The starting design is a helical minibinder of 69 residues, modelled against a blue (type 1) copper domain-containing protein from Pseudomonadota.

Target sequence: MLMHKKRGSRVKVFGICLAFLLTPFVATKAYAGGYAQHQISIKGFEFVPKELQVSRGDTVVWVNHDIVPHSIVISSTEQAISPELESGETFIYVVGSSMAYECGLHPSMTGKLTIP

Starting design: GEAERRFERARREMLREVLEYLEEKRPSEEDRREILEQFELFAEPSRGDLERFRRIFPRFMRNVREMLQ

The two are predicted to dock like this:
Amino acid sequence: MLMHKKRGSRVKVFGICLAFLLTPFVATKAYAGGYAQHQISIKGFEFVPKELQVSRGDTVVWVNHDIVPHSIVISSTEQAISPELESGETFIYVVGSSMAYECGLHPSMTGKLTIP
Amino acid sequence: GEAERRFERARREMLREVLEYLEEKRPSEEDRREILEQFELFAEPSRGDLERFRRIFPRFMRNVREMLQ
């Protein structure tokens, strides 16, 4: 039995469903800001701020403002987590745990991410 | 010793190249000061690692050239 057009199947029930699906998805995306983004400036052979409180899942962005390259190395393992960042380049990291780090090219440059 | 003489010679040659470029470009006093300060901050930790110093210097110069375009 074909659906009767009495209700006007053209009444755009499908349009309503599409709008509903898109609207919840867009709204959820627009309001799903549970994670913070932080920036650390690399300037004057320092990480600024030197110590930063973060939460698991937050994003940290390092920006190299120095003329020489710098990198991010985990102090405890000496494992580089970033490439060598040229002047103006950035590195984006999703926080998994507290981390002490240093520059791989200039080990006296140190920083710390702390999850309280 | 020999390692320190090799480092000091390399540092002087690199500094000469920086100074020649700065004389050619005639940047602001602020930019000149920053570039020379960054060279010294780069040179001091490299004292024990001439290979790294030589590897990074061309990149320093490329970034200076881009800064002063």

The binder lays its second and third helices across a cluster of target loops. From helix 2, I35, Q38, L41 and F42 cover the target's F45 and D66 to V68, while P45 meets the target's H106. From helix 3, I56, F60, N63 and V64 gather around the target's I67, V68 and P69, and R52 holds the target's L105. The binder's R55, R59 and R62 form salt bridges with the target's E84 and E86.

All structures here, and all judgments of whether binding rises, falls or holds, come from computation rather than measurement. Each design is built on the working design, the best so far, and compared with it.

## Design 1: positions 35 and 55

The substitutions are I to G at position 35 and R to K at position 55. The binder's I35 rests against the target's I67, and its R55 pairs with the target's E84. Together, the changes are expected to weaken the complex greatly.

The variant has no reliable placement on the target. Glycine removes a hydrophobic contact and tends to loosen a helix, whereas lysine keeps the charge. That makes position 35 the likelier cause, though the two are not separated. The starting design remains the working design.

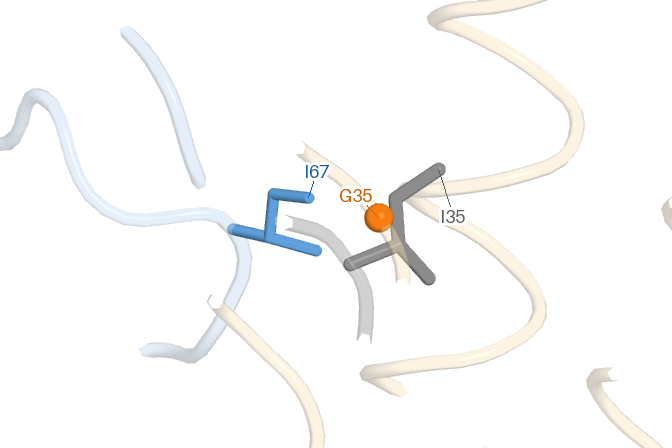
I to G at position 35 beside the target's I67, with the old side chain in gray, the new one in orange and target residues in blue. Dashes in these pictures mark polar contacts in a single prediction; the discussion ignores those that don't recur across predictions.

## Design 2: position 38

This design changes Q to K at position 38. The binder's Q38 lies against the target's D66 and I67, hydrogen bonding to D66 and to the backbone of I67. With this one substitution, the predicted complex becomes far weaker.

No dependable pose emerges. Lysine might seem a natural partner for an aspartate, but it can only donate hydrogen bonds, while glutamine's amide both donates and accepts. The site probably needs that amide's geometry more than a complementary charge. Q38 stays.

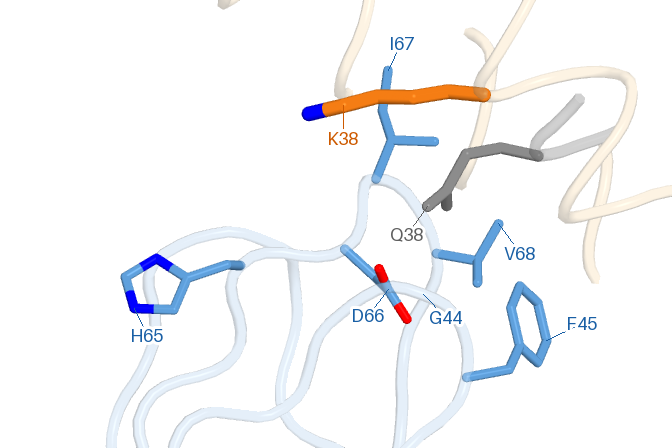
Q to K at position 38, with the target's G44, F45 and H65 to V68.

## Design 3: positions 56 and 62

Helix 3 receives I to T at position 56 and R to Q at position 62. I56 touches the target's P69 and L105, and R62 forms a salt bridge with the target's E86. Predicted binding gets much worse.

The binder's position on the target becomes uncertain. Threonine puts a smaller, more polar group on a hydrophobic patch, and glutamine gives up a charge pair. Either could account for the loss, and neither is kept.

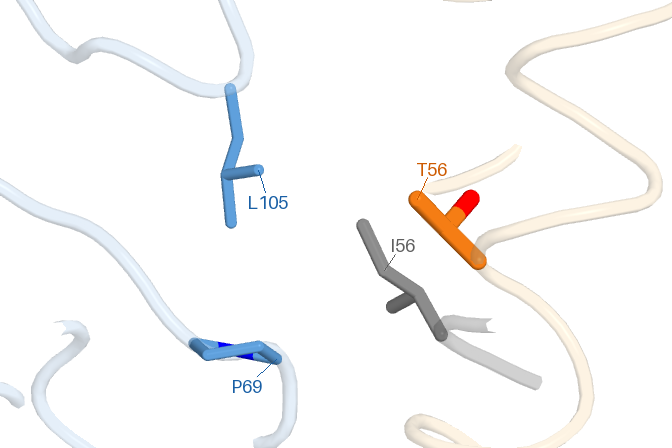
I to T at position 56, with the target's P69 and L105.

## Design 4: position 46

The substitution is S to N at position 46, where the binder's serine makes no steady contact with the target. It may leave the binder weaker than the working design, by a plain but not drastic predicted margin.

N46 only grazes the target's H106, and the salt bridge from the binder's R55 to the target's E84 disappears. The larger side chain may nudge the binder out of its seat, but the contacts offer no firm explanation. Serine is retained.

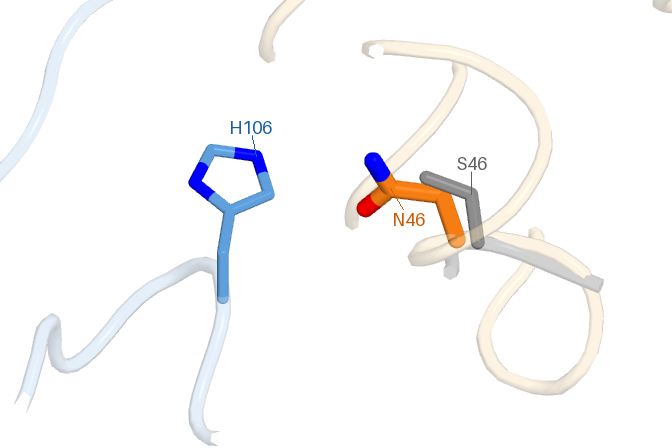
S to N at position 46, near the target's H106.

## Design 5: positions 45 and 69

This design combines P to E at position 45 with Q to D at position 69. The binder's P45 leans on the target's H106, while Q69, its last residue, has no lasting target contact. One would expect this variant to bind much more tightly than the working design.

E45 keeps the contact with H106, adds one with the target's F45, and hydrogen bonds to the target's S108. D69 stays clear of the target. Glutamate's reach, and perhaps relief from a proline in a helix, make position 45 the plausible source, although the pair is tested together. The gain comes despite losing the bridge from the binder's R55 to the target's E84. Both substitutions enter the working design.

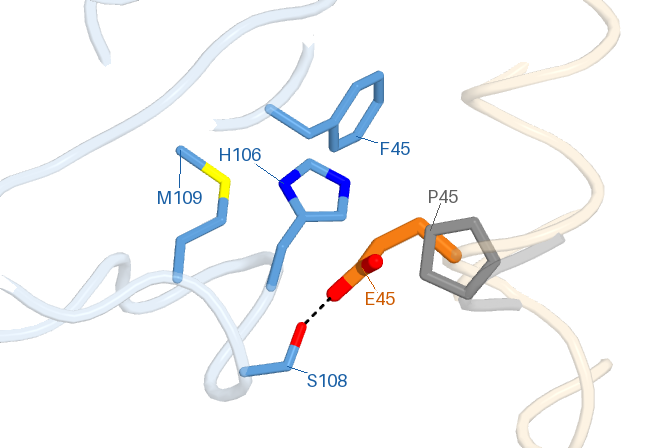
P to E at position 45, with the old binder laid onto the new pose and the target's F45, H106, S108 and M109 drawn.

## Design 6: position 31

Next is D to G at position 31, a helix 2 residue with no persistent target contact. The model expects binding to hold at about the same level.

G31 makes no steady contact either. Elsewhere, the binder's M67 settles against the target's I67 as the binder's N63 stops packing there. Position 31 seems to lie far enough outside the interface to tolerate glycine, but the working design is unchanged.

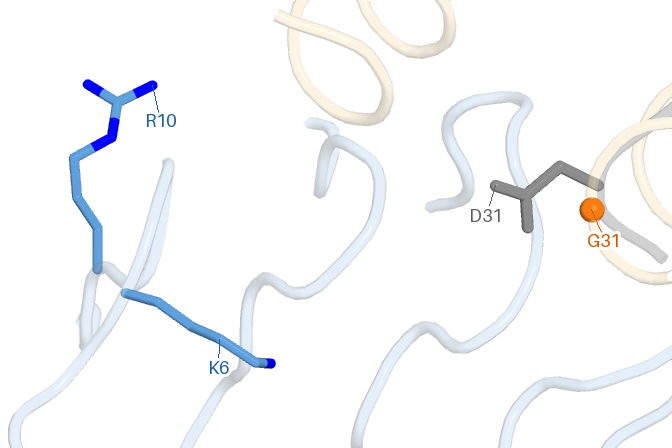
D to G at position 31, with the target's K6 and R10.

## Design 7: position 69

The binder's terminal residue, which does not engage the target, changes from D to E at position 69. This is expected to leave the complex essentially unchanged.

E69 is just as detached, so an extra methylene presumably has nothing to act on. The working design keeps D69.

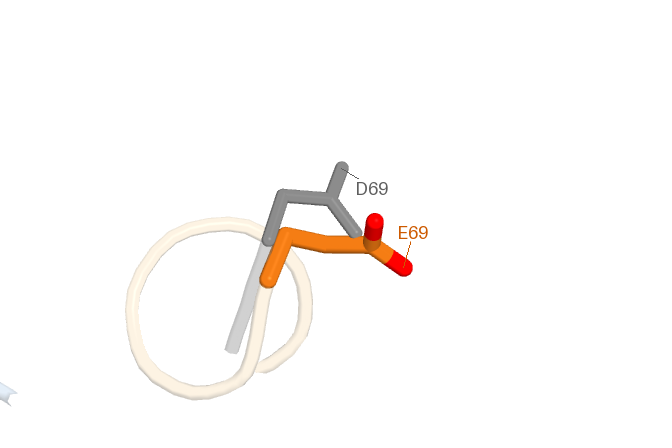
D to E at position 69, with no target residue close enough to draw.

## Design 8: positions 42 and 56

The substitutions are F to L at position 42 and I to R at position 56. In the working design, F42 contacts the target's F45 and V68, and I56 contacts the target's V68, P69 and L105. Owing to this pair, the modelled complex weakens sharply.

The variant finds no convincing pose. Leucine removes an aromatic ring, and arginine brings a long, charged side chain to a nonpolar patch. Both designs that make position 56 polar do poorly, which suggests a need for hydrophobic packing, but each carries a second change. F42 and I56 remain.

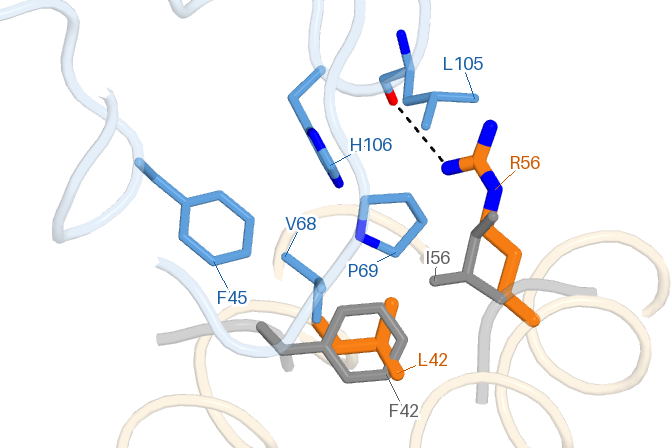
I to R at position 56 and F to L at position 42, with the target's F45, V68, P69, L105 and H106.

## Design 9: positions 55 and 67

Here the changes are R to Y at position 55 and M to Q at position 67. At this stage the binder's R55 only brushes the target's L105, and its M67 only brushes the target's I67. Predicted binding stays about where it was.

Y55 lightly touches the target's E84, and Q67 remains at the edge of I67. Both positions appear peripheral. The tolerance for an uncharged residue at 55 also points toward the glycine as the trouble in design 1. Neither substitution is adopted.

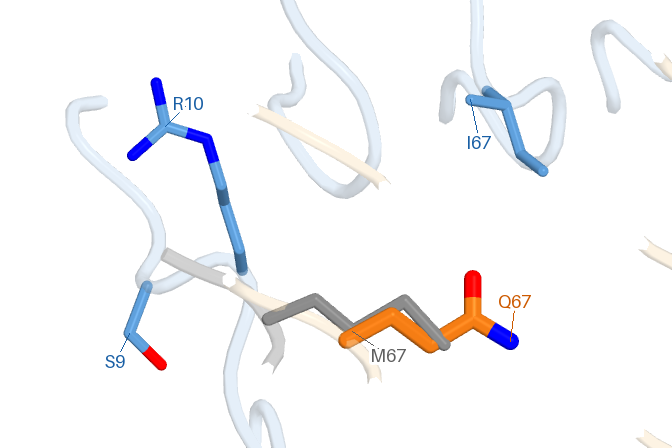
M to Q at position 67, with the target's S9, R10 and I67.

## Design 10: positions 38 and 59

This design pairs Q to F at position 38 with R to L at position 59. Q38 hydrogen bonds to the target's D66 and the backbone of I67. R59 lies against the target's P69 and bridges to both E84 and E86. The changes may render the binder far weaker, going by the prediction.

No trustworthy pose remains. Two polar anchors become hydrocarbon at once, probably leaving their target partners unsatisfied. Their shares of the loss are unknown, and the working design keeps both original residues.

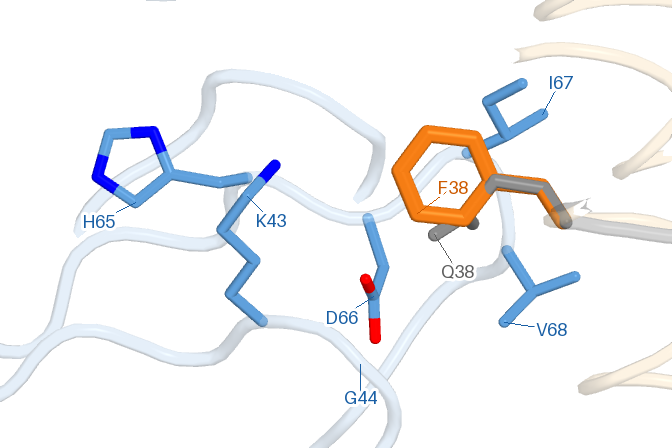
Q to F at position 38, with the variant laid onto the earlier design's pose and the target's K43, G44 and H65 to V68 drawn.

## Design 11: position 41

The substitution is L to Y at position 41, where the binder's leucine sits against the target's G44 and F45. One would expect the variant to bind much more weakly.

Y41 still meets F45 but no longer touches G44. That small difference hardly explains so large a drop. A long, rigid ring may simply fit this stretch of loop less well than a compact, branched side chain. L41 stays.

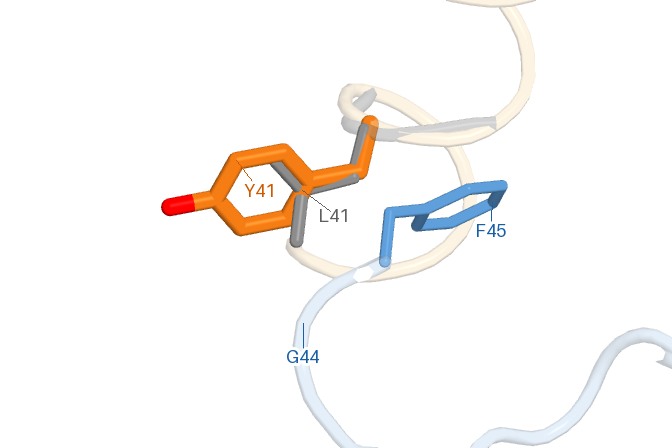
L to Y at position 41, with the target's G44 and F45.

## Design 12: position 6

This design changes R to E at position 6, in helix 1 and away from the target. For this charge reversal, the model expects binding to hold roughly steady.

E6 also makes no contact, and its charge is probably too remote to matter. The working design keeps R6.

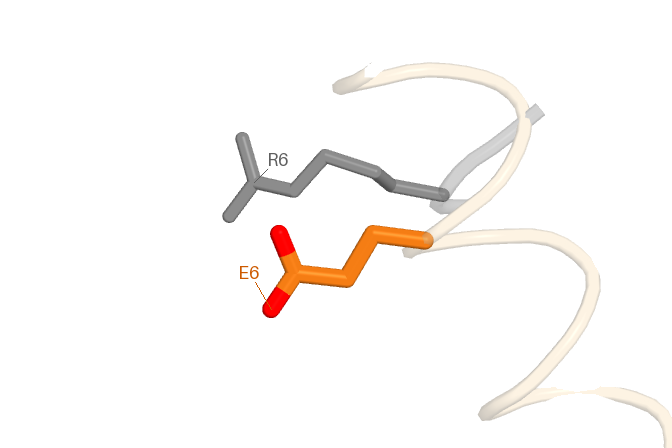
R to E at position 6, with no target residue near enough to draw.

## Design 13: position 45

The substitution is E to D at position 45. The binder's E45 touches the target's F45 and H106 and hydrogen bonds to S108. Shortening it is expected to weaken the complex severely.

D45 still touches F45 and H106, but its hydrogen bond goes to H106 instead of S108. The binder's L41 also loses contact with the target's G44. Since the charge is the same, the likely issue is reach: aspartate, like the original proline, makes no bond to S108. E45 is retained.

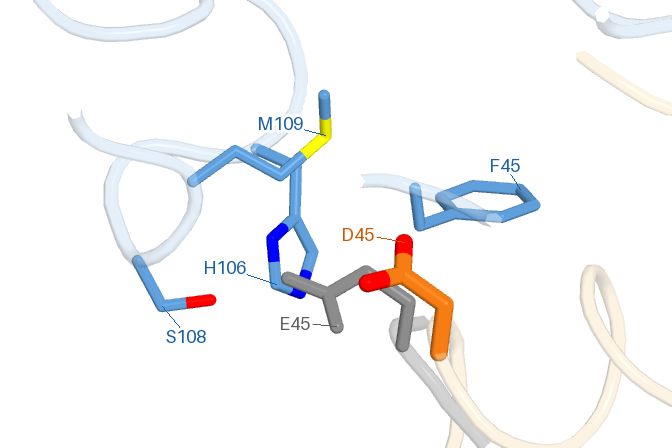
E to D at position 45, with the target's F45, H106, S108 and M109.

## Design 14: positions 66 and 67

The binder takes E to D at position 66 and M to Q at position 67. Its E66 has no steady target contact, and its M67 just skims the target's I67. With both in place, the predicted complex stays about as strong as before.

The binder's D66 remains free, and Q67 skims I67 as methionine does. This end of helix 3 appears to contribute little, in line with design 9. Neither change is carried forward.

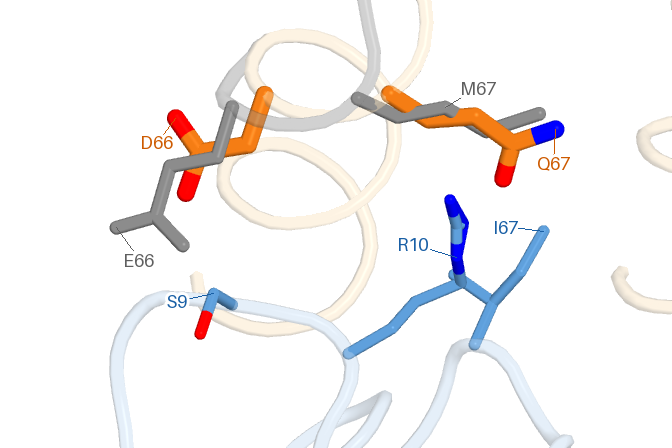
M to Q at position 67 and E to D at position 66, with the target's S9, R10 and I67.

## Design 15: position 69

The substitution is D to K at position 69, the binder terminus that sits free of the target. Binding, as modelled, stays much where it was.

K69 makes no steady contact. Aspartate, glutamate and lysine all perform alike here, which supports the inference that design 5 owes its gain to position 45. D69 remains.

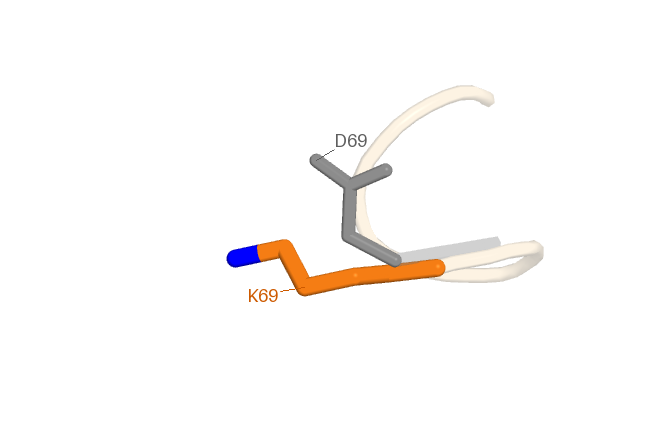
D to K at position 69, with no target residue close enough to show.

## Design 16: position 42

This design changes F to H at position 42, where the binder's phenylalanine lies against the target's F45 and V68. The substitution may make the binder stronger, with a clear predicted gain.

H42 keeps both contacts and adds a hydrogen bond to the target's H106. The binder's Q38 now also touches the target's F45 and bonds to the backbone of V68, while the binder's E34 reaches the target's I67. Some packing is lost: the binder's L41, E45 and I56 release the target's G44, F45 and V68, respectively. Histidine probably suits this border between nonpolar and polar surface because it offers both a flat ring and hydrogen-bonding nitrogens. H42 joins the working design.

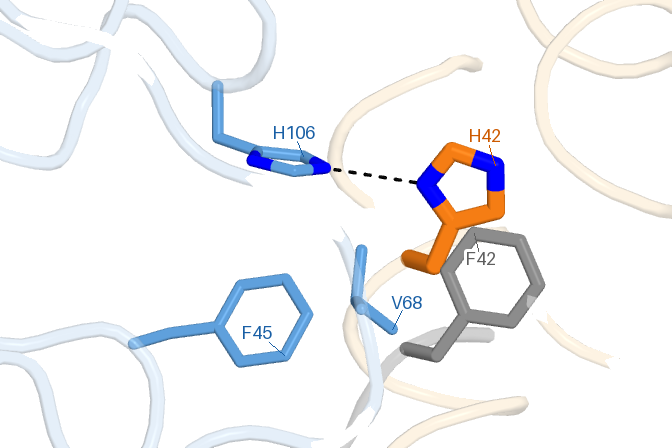
F to H at position 42, with the target's F45, V68 and H106.

## Design 17: positions 38 and 60

The substitutions are Q to F at position 38 and F to W at position 60. Q38 now touches the target's F45, D66 and I67, and hydrogen bonds to D66 and the backbones of I67 and V68. F60 covers the target's I67 and V68. One would expect this variant to bind far more weakly.

Its placement on the target is unresolved. Phenylalanine cannot make glutamine's hydrogen bonds, and tryptophan may crowd the same loop. Every design lacking Q38 falls sharply, so the effect of W60 itself is unknown. Neither substitution is kept.

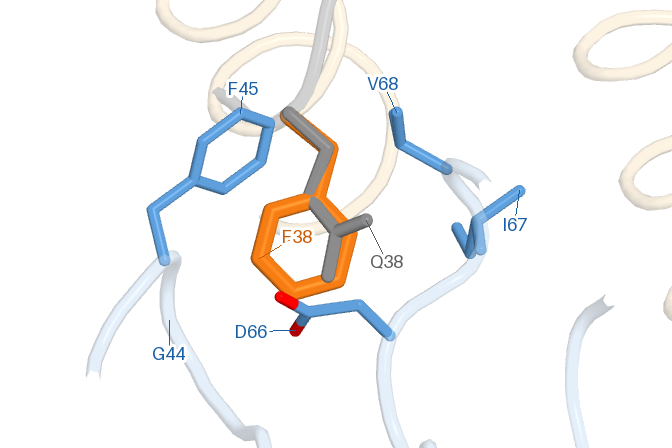
Q to F at position 38, with the variant laid onto the earlier design's pose and the target's G44, F45 and D66 to V68 drawn.

## The resulting design

The best overall is design 16, which carries F to H at position 42, P to E at position 45 and Q to D at position 69. It has a confidently modelled interface and is predicted to bind far better than the starting design.

Final sequence: GEAERRFERARREMLREVLEYLEEKRPSEEDRREILEQFELHAEESRGDLERFRRIFPRFMRNVREMLD

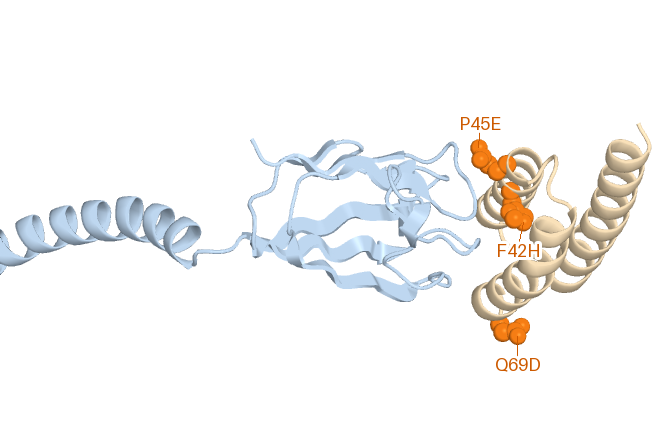
The whole final complex, with the target in pale blue, the binder in pale orange and the side chains that differ from the start as orange spheres.

## What this target wants

The predictions favor precisely placed polar groups on the binder's helix 2. Glutamine at 38 bonds to the target's loop from D66 to V68. Histidine at 42 packs against the target's F45 and V68 while bonding to H106. Glutamate at 45 reaches the target's S108 and, in the final model, bonds to its backbone too. Beside these, leucine at 41 suits the target's F45.

The modelled interface also rests on the binder's hydrophobic I35, I56 and F60 over the target's I67 to P69 and L105, and on the binder's R59 and R62 facing the target's E84 and E86. These are worth preserving, although they are changed only in pairs. The binder's R52 and N63 bond to the target's backbone and are untested. Binder positions 6, 31, 55, 66, 67 and 69 appear more forgiving.

The predictions argue against lysine at binder position 38, tyrosine at 41, aspartate at 45 and, less strongly, asparagine at 46. With less certainty, they also disfavor glycine at 35, phenylalanine at 38 and polar side chains at 56. In the heart of this interface, a suitable charge appears insufficient unless the side chain also has the length and shape to meet its partner.